Client: How does an antibody grip a largely helical surface where acidic side chains mix with a few basic ones and small nonpolar patches? The target is the carrier domain of mitochondrial acyl carrier protein from Neurospora crassa.

Target sequence: DEVFSRIAQVLSGFDKVNDPKNITETAHFANDLGLDSLDTVEVVMAIEEEFSIEIPDKDADQIHSVDKAVEYILSQP

Starting antibody Fv: VH: QVQLVQSGAEVKKPGASVKVSCKAFGYNATRGAIHWVRQAPGQGLEWVGWIIIGIDDTRYAQKFQGRVTMTRDTSISTAYMELSRLRSDDTAVYYCARGLPSRRRIEVSWGQGTMVTVSS VL: DIQMTQSPSSVSASVGDRVTIACQASQYISDRLNWYQQRPGKAPQLLIYKASTLASGVPSRFSGSGSGTDFTLTINSLQPEDFATYYCQQDLSLPYTFGGGTKLEIK

Backbone model:
């Protein structure tokens, strides 16, 4: 819940997101938010900064949606 | 670059409510989150909560839960904070602040503050 | 809630001096520490975020350091416009919390 809210505020400030209203708990970065692959990399980096974590490239490649990002964050110590 | 302009000072009696507005001007005025932070006279800063403008998602400090409501009207780029059942220790300057992440920097803009005085 | 403790509560220094302000968190907060400057009668302004990164437009005489629970703001070569109150603030977890402030007075 707090994790979703923090991810959502990051995405809502990202000007490449087509419409902040599309930011749902399951929103797909490309399909729902209109982000290209470079934008997606920028989003994952912003999430790393928001939560002060390092996401290995192999894990970052699997984070394509809000729920996947939340799931990843919740799996961290 | 983003400017936040708040509504004017308010004088209220205990038990009343106050609604403070925060209008954003500039590029991307409806994006990001609006934080509300208050400062009692001669005291430090206290986070009240935030609203994510685009999706109307809110988080409040536990101290204010049940008495504060944050809303927004995206058509006029304005966020609101309403505090109910006011008491004298709610007397403070209430600031809005906008956090806007960018690619490699965090941008934070503050409103000028709204003095709310609660007295009988 | 995470408590933030600043010291000293006030400091008096001369133009050109080096000033150090301490901030301690009641629990581990990694690098999630921000510094704000508030001039009398004005809104706070972001000075440093993530412990050590200067906000846009902030002079290089300001620096931040620390991680975990102990953090420091340093002002090298103090200038007259640096007269203000300085606050630390953690953003690791909600609610965000601020230190009590350090008032810097220029002799």
């Amino acid at each position: 819940d707090e994790v979703f809210s923090r991810i959502a505020q990051v995405l809502s400030g990202f000007d490449k997101v087509n419409d902040p209203k599309n930011i749902t708990e399951t929103a797909h970065f490309a399909n729902d938010l209109g982000l290209d692959s470079l934008d997606t990399v920028e989003v994952v980096m912003a999430i790393e900064e928001e939560f002060s974590i390092e996401i290995p490239d192999k894990d970052a490649d699997q984070i394509h949606s809000v729920d996947k990002a939340v799931e990843y964050i919740l799996s961290q110590p | 670059q983003v400017q936040l302009v708040q509504s004017g000072a308010e004088v209220k009696k205990p038990g009343a409510s106050v609604k403070v507005s925060c209008k954003a001007f500039g590029y991307n005025a409806t994006r990001g989150a609006i934080h509300w932070v208050r400062q009692a006279p001669g005291q430090g800063l206290e986070w009240v909560g935030w609203i994510i403008i685009g999706i109307d998602d809110t988080r409040y400090a536990q101290k204010f839960q049940g008495r504060v409501t944050m809303t927004r009207d995206t058509s006029i780029s304005t966020a609101y904070m309403e505090l109910s059942r006011l008491r004298s220790d709610d007397t403070a300057v209430y600031y809005c602040a906008r956090g806007l992440p960018s690619r490699r920097r965090i941008e934070v803009s503050w409103g000028q503050g709204t003095m709310v005085t609660v007295s009988s | 809630d995470i408590q933030m403790t600043q010291s000293p509560s006030s400091v008096s220094a001369s133009v050109g001096d080096r000033v150090t302000i301490a901030c301690q968190a009641s629990q581990y907060i990694s690098d999630r520490l921000n510094w704000y400057q508030q001039r009398p009668g004005k809104a706070p302004q972001l000075l440093i975020y993530k412990a050590s990164t200067l906000a846009s437009g902030v002079p290089s005489r300001f620096s931040g350091s620390g991680s975990g629970t102990d953090f420091t703001l340093t002002i090298n070569s103090l200038q007259p416009e640096d007269f203000a109150t300085y606050y630390c603030q953690q953003d690791l977890s909600l609610p965000y919390t601020f230190g009590g402030g350090t008032k810097l007075e220029i002799k």

Consultant: It has to match shape, charge and hydrogen bonding together. All structures and binding outcomes here are computed predictions, not laboratory measurements. HC and LC mark the antibody's heavy and light chains, each numbered sequentially, and every round is compared with the baseline, the best design so far.

Client: What does HC Trp50Gln do in CDR-H2?

Consultant: It is predicted to weaken binding. The tryptophan lies against target Ser5, Arg6 and Gln9, while the glutamine variant has no reliable pose. A broad ring probably covers this helical face better than a slim amide.

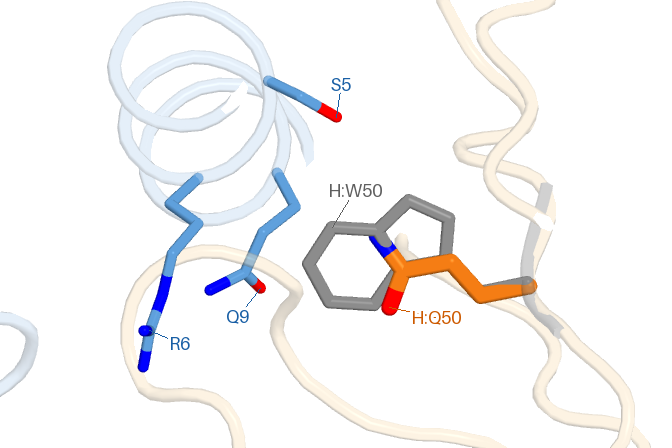
HC Trp50Gln is overlaid on the earlier pose by target Ser5, Arg6 and Gln9, with the old side chain gray, the new orange and the target blue. Throughout, dashed lines are the polar contacts of just the one model drawn; the discussion ignores those that don't recur across predictions.

Client: And HC Arg31Ile, HC Ile55Leu and LC Asp31Asn together?

Consultant: That combination is expected to hurt. In the baseline, HC Arg31 hydrogen-bonds to the backbone of target Phe14 and Val17, HC Ile55 rests against target Phe4, Lys21 and Ile23, and LC Asp31 hydrogen-bonds to target Ser52. The variant cannot be placed confidently, and no single substitution can take the blame.

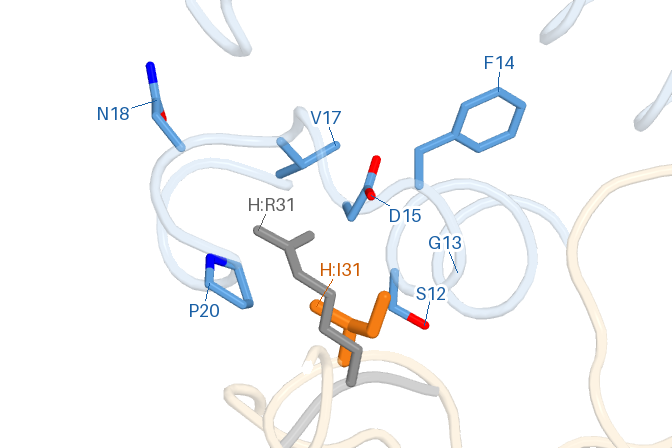
HC Arg31Ile is shown with target Phe14, Asp15, Val17 and Pro20.

Client: What about HC Arg31Tyr alone, in CDR-H1?

Consultant: Binding is predicted to weaken. Besides its backbone bonds, the arginine leans on target Asp15 and Pro20. Tyrosine yields no dependable pose, perhaps because one hydroxyl cannot replace arginine's several hydrogen-bond donors.

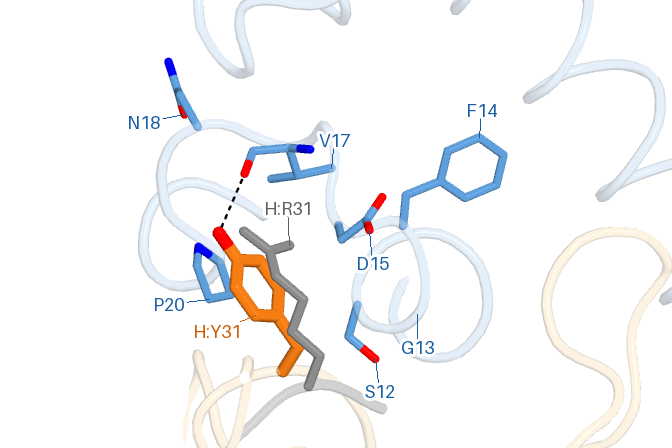
HC Arg31Tyr appears beside target Phe14, Asp15, Val17 and Pro20.

Client: How does LC Arg32Lys fare in CDR-L1?

Consultant: It is expected to help, and it joins the baseline. Lysine keeps arginine's salt bridge to target Glu50 and its bonds to the backbone of Glu49 and Glu50, still near the like-charged target Arg6. Its packing against target Ser52 goes, as does LC Asp31's bond to that serine, but LC Lys50 gains a salt bridge to target Glu49. That extra charge pair may explain the gain.

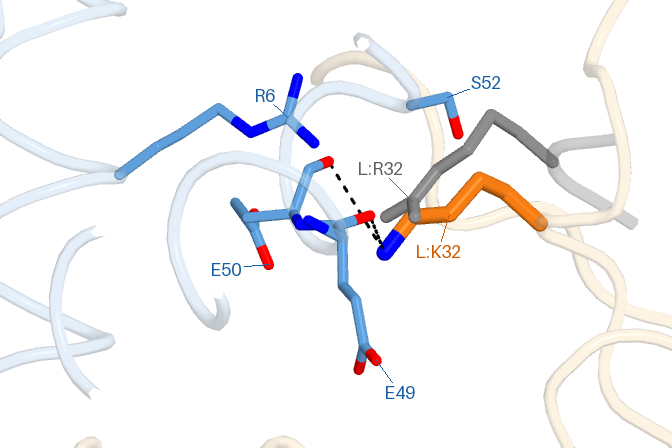
LC Arg32Lys is shown with target Arg6, Glu49, Glu50 and Ser52.

Client: And HC Gly32Ala, in CDR-H1?

Consultant: This is predicted to weaken binding sharply. The glycine makes a backbone-to-backbone hydrogen bond with target Ser12, and with alanine no convincing pose emerges. So close an approach may leave no room for a methyl group.

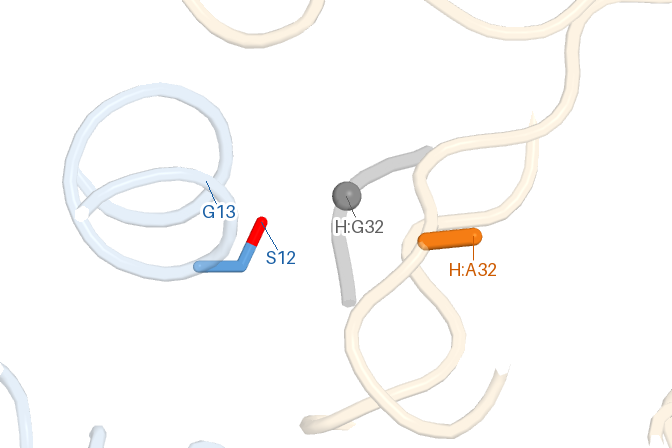
HC Gly32Ala is overlaid on the earlier pose by target Ser12 and Gly13.

Client: Suppose HC Gly32His comes with LC Ser93Thr and LC Leu94Ala in CDR-L3?

Consultant: The set is expected to hurt. The antibody sits differently, losing HC Gly32's bond to target Ser12 and LC Leu94's hold on target Glu2. LC residue 93 now grazes target Lys16 instead of Glu2 and Arg6. The individual effects cannot be separated.

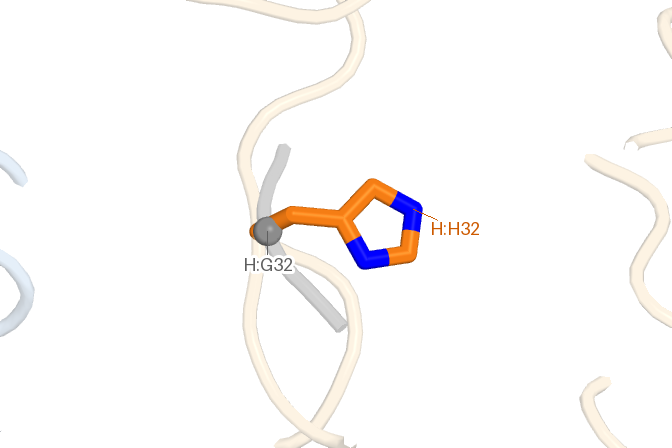
HC Gly32His is shown with the old binder laid onto the new pose and no target residue close enough to draw.

Client: What about LC Leu94Tyr by itself?

Consultant: It is expected to hurt badly. Leucine lies against target Glu2 and hydrogen-bonds to it through its own backbone. The tyrosine variant has no trustworthy placement, possibly because the larger ring disrupts that fit.

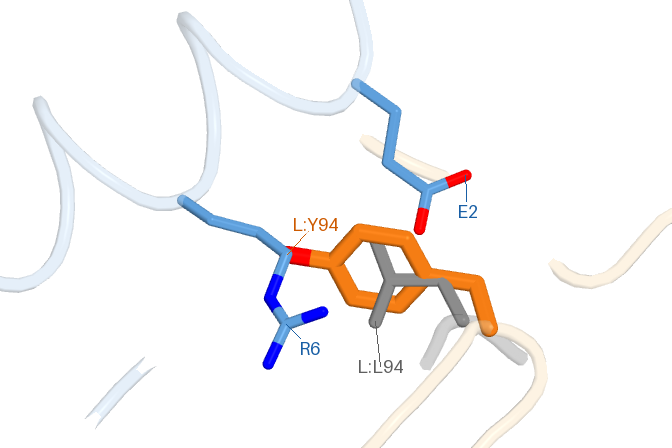
LC Leu94Tyr is overlaid on the earlier pose by target Glu2 and Arg6.

Client: Back in CDR-H2, what does HC Asp57Ser do?

Consultant: Much weaker binding is predicted. Aspartate hydrogen-bonds to target Ser5, and the variant's pose is uncertain. Serine can also hydrogen-bond, but may lack the reach or charge needed here.

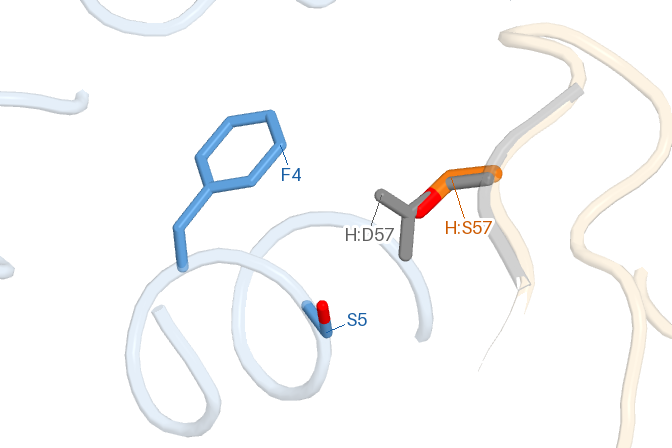
HC Asp57Ser is overlaid on the earlier pose by target Phe4 and Ser5.

Client: And HC Gly54Thr, in the same loop?

Consultant: That is predicted to weaken binding greatly. Glycine only brushes target Pro20 and Lys21, and threonine leaves the complex without a reliable arrangement. Its branched side chain may crowd the target or strain the loop.

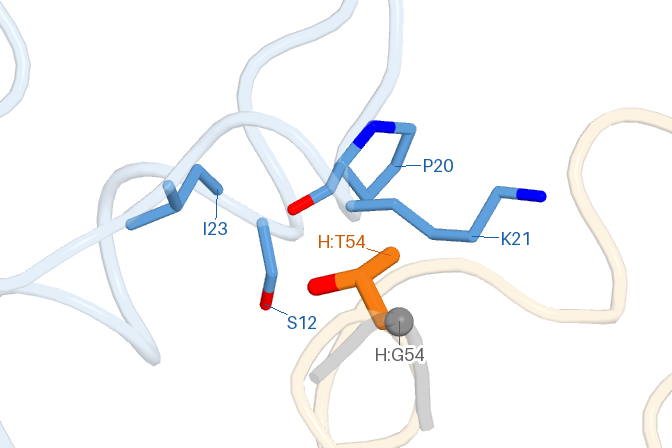
HC Gly54Thr is overlaid on the earlier pose by target Pro20 and Lys21.

Client: Next door, how does HC Ile55Lys fare?

Consultant: It is expected to hurt severely. Isoleucine nestles against target Phe4, Lys21 and Ile23, whereas lysine gives no credible pose. A positive charge probably suits neither the nonpolar patch nor the target's own lysine.

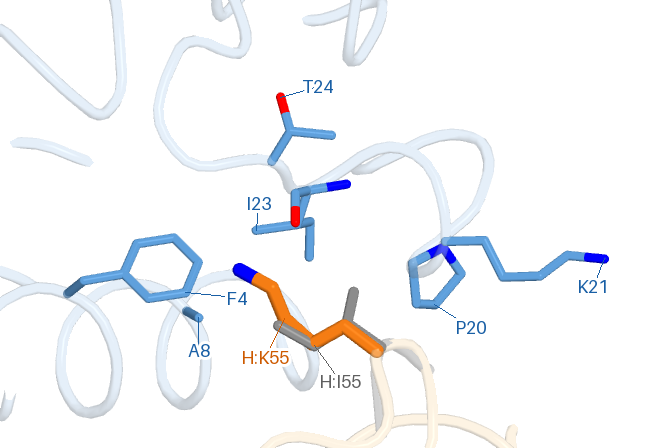
HC Ile55Lys is overlaid on the earlier pose by target Phe4, Lys21 and Ile23.

Client: What happens with HC Gly54Ala?

Consultant: Binding is predicted to strengthen, so alanine enters the baseline. Glycine's glancing contact with target Pro20 and Lys21 becomes real packing. Taken with the threonine result, this suggests a space that fits a methyl group and little more.

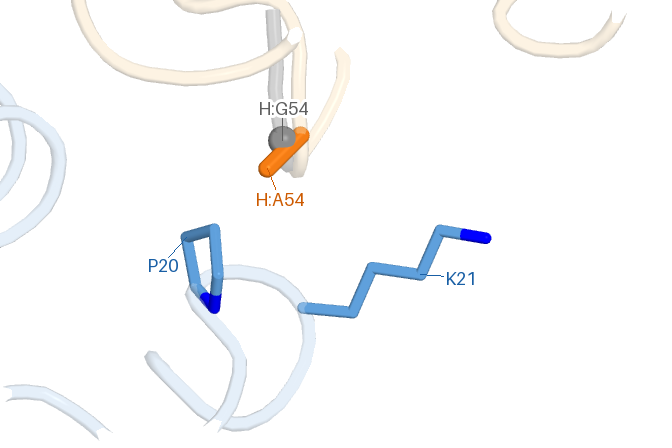
HC Gly54Ala appears beside target Pro20 and Lys21.

Client: And HC Ile52Arg, also in CDR-H2?

Consultant: It is predicted to weaken binding substantially. Isoleucine sits against target Ala8 and Gln9, and the arginine variant cannot be positioned with confidence. A long, charged side chain is probably hard to bury against this helix.

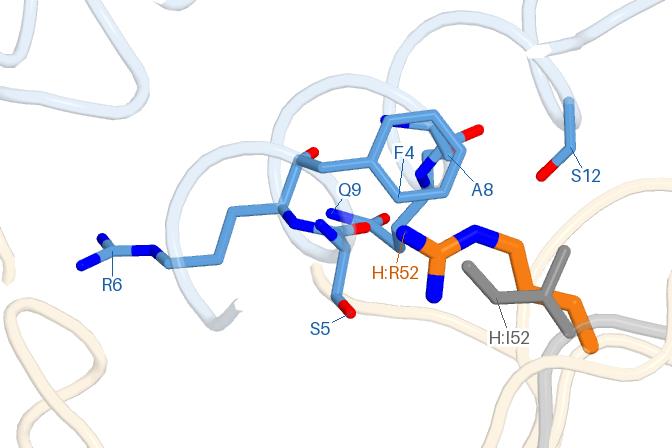
HC Ile52Arg is overlaid on the earlier pose by target Ser5, Ala8 and Gln9.

Client: What about HC Thr30Glu with LC Ser30Ala and LC Asp31Asn?

Consultant: Together they are expected to help, and all three carry forward. In CDR-H1, threonine has no lasting target contact, while glutamate forms a salt bridge with target Lys21. Both LC positions merely skim target Ser52, before and after. The bridge is a plausible cause, but no variant isolates it.

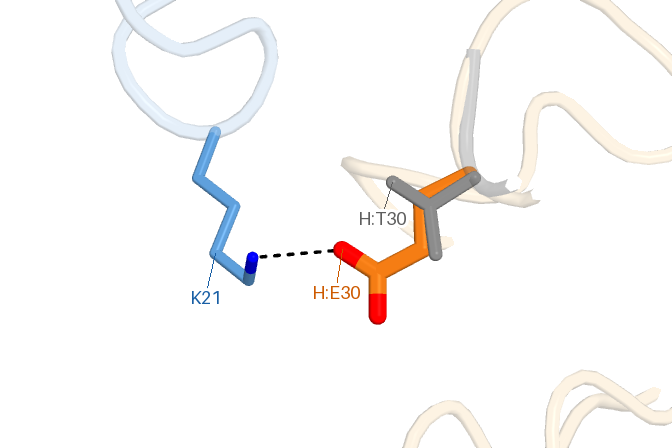
HC Thr30Glu is shown with target Lys21.

Client: How about HC Asp57Tyr?

Consultant: That is expected to hurt a great deal. It removes the aspartate that bonds to target Ser5, and no dependable pose remains. Since both small and large hydroxyl-bearing replacements fare poorly, the carboxylate itself seems to matter.

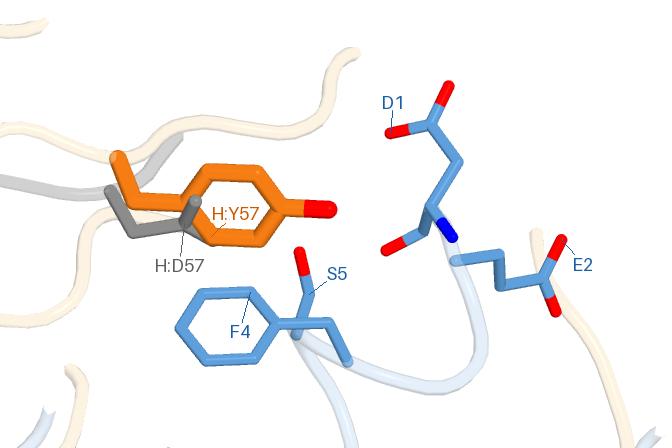
HC Asp57Tyr is overlaid on the earlier pose by target Asp1, Glu2, Phe4 and Ser5.

Client: In CDR-H3, what does HC Arg103His do?

Consultant: Predicted binding is about the same, and the baseline keeps arginine. Although it forms a salt bridge with target Glu42 in the starting design, by now it only grazes that residue, Asp15 and Lys16. Histidine makes no consistent contact, so there is apparently little to lose.

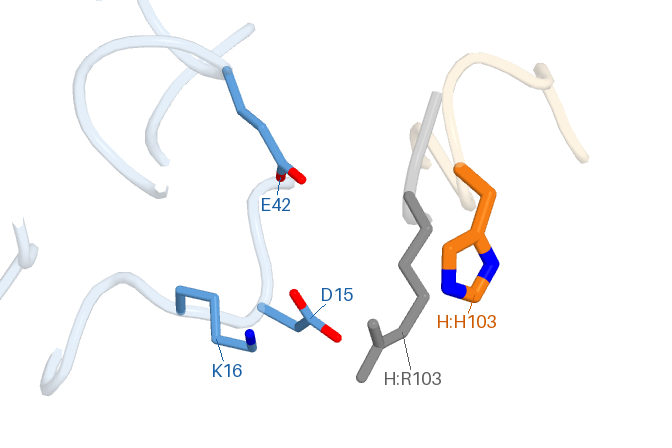
HC Arg103His is shown with target Asp15, Lys16 and Glu42.

Client: And LC Lys32Asp?

Consultant: It is predicted to weaken binding. Aspartate hydrogen-bonds to target Ser52 but gives up lysine's salt bridge to target Glu50 and its bonds to the backbone of Glu49 and Glu50. LC Lys50 picks up packing against target Glu49 and a bond to its backbone, apparently too little to compensate. This acidic patch seems to prefer a positive partner.

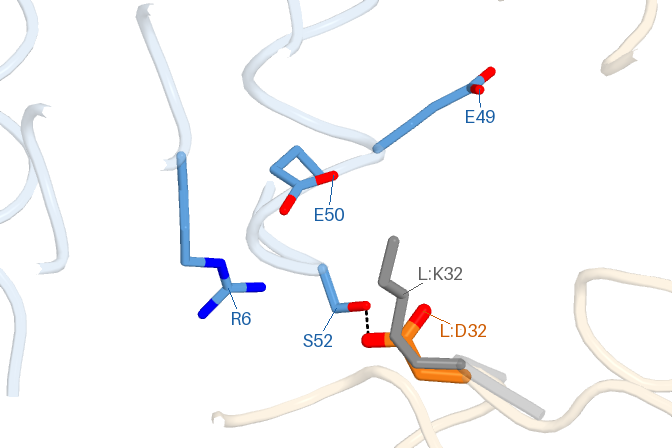
LC Lys32Asp appears beside target Arg6, Glu49, Glu50 and Ser52.

Client: What comes of HC Ala29Phe, in CDR-H1?

Consultant: Stronger binding is predicted, and this becomes the baseline. Neither residue contacts the target steadily. Elsewhere, LC Lys32 no longer sits close to target Arg6, but LC Asp91 loses its backbone bond to that arginine, and HC Glu30 nears the like-charged target Asp19. These mixed changes do not explain the gain.

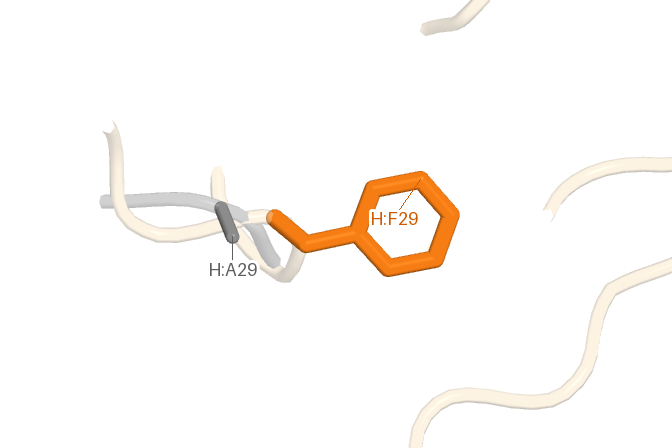
HC Ala29Phe is shown with no target residue close enough to draw.

Client: And HC Arg31Gln, HC Arg104Lys and LC Asp91Lys together?

Consultant: They are expected to hurt, so the baseline stands. HC Arg31 bonds to the backbone of target Phe14, Val17 and Asn18, whereas glutamine touches and bonds to only target Gly13. HC residue 104 loses a faint contact with target Glu42, LC residue 91 still skims target Arg6, and HC Pro101 gains packing against target Gln9. Losing the HC Arg31 network is a likely cause, though the other substitutions may contribute.

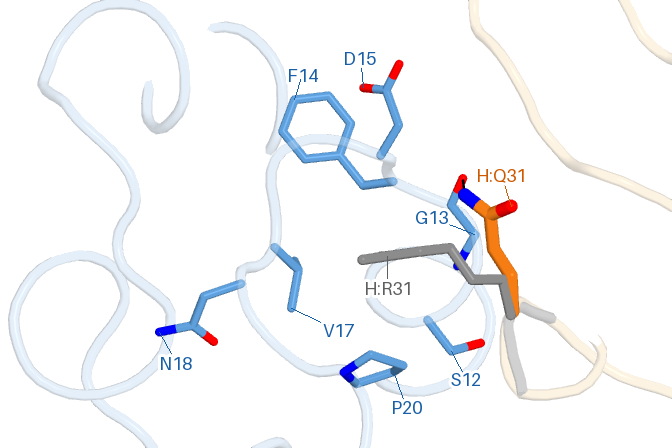
HC Arg31Gln is shown with target Gly13, Phe14, Val17 and Asn18.

Client: Which design comes out best overall?

Consultant: The one carrying HC Ala29Phe, Thr30Glu and Gly54Ala with LC Ser30Ala, Asp31Asn and Arg32Lys. It is predicted to bind far better than the start, with a confidently modelled interface.

Its sequence is: VH: QVQLVQSGAEVKKPGASVKVSCKAFGYNFERGAIHWVRQAPGQGLEWVGWIIIAIDDTRYAQKFQGRVTMTRDTSISTAYMELSRLRSDDTAVYYCARGLPSRRRIEVSWGQGTMVTVSS VL: DIQMTQSPSSVSASVGDRVTIACQASQYIANKLNWYQQRPGKAPQLLIYKASTLASGVPSRFSGSGSGTDFTLTINSLQPEDFATYYCQQDLSLPYTFGGGTKLEIK

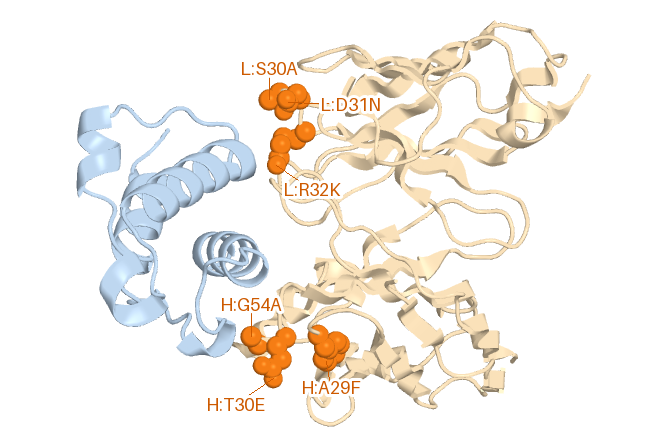
The whole final complex shows the target in pale blue, the binder in pale orange and the side chains that differ from the start as orange spheres.

Client: So what does this target want from a binder?

Consultant: The predictions favor a snug, nonpolar CDR-H2: HC Trp50 and Ile52 against the target's first helix, HC Ile55 on target Phe4 and Ile23, and a small HC Ala54 against target Pro20 and Lys21. Alongside them, HC Asp57 and Arg59 hydrogen-bond to target Ser5, although that arginine is never varied.

In CDR-H1, they favor HC Arg31 to bond with the target's loop backbone and HC Gly32 for a close approach to target Ser12. LC Lys32 supplies a positive partner for target Glu50, and LC Leu94 fits against target Glu2. HC Glu30 opposite target Lys21 is supported only as part of a group, and HC Phe29 is favored without a clear contact explanation.

They argue against positive charge at HC 52 or 55, negative charge at LC 32, and extra bulk such as alanine at HC 32, threonine at HC 54 or tyrosine at LC 94. They also disfavor giving up the ring of HC Trp50, the donors of HC Arg31 or the carboxylate of HC Asp57.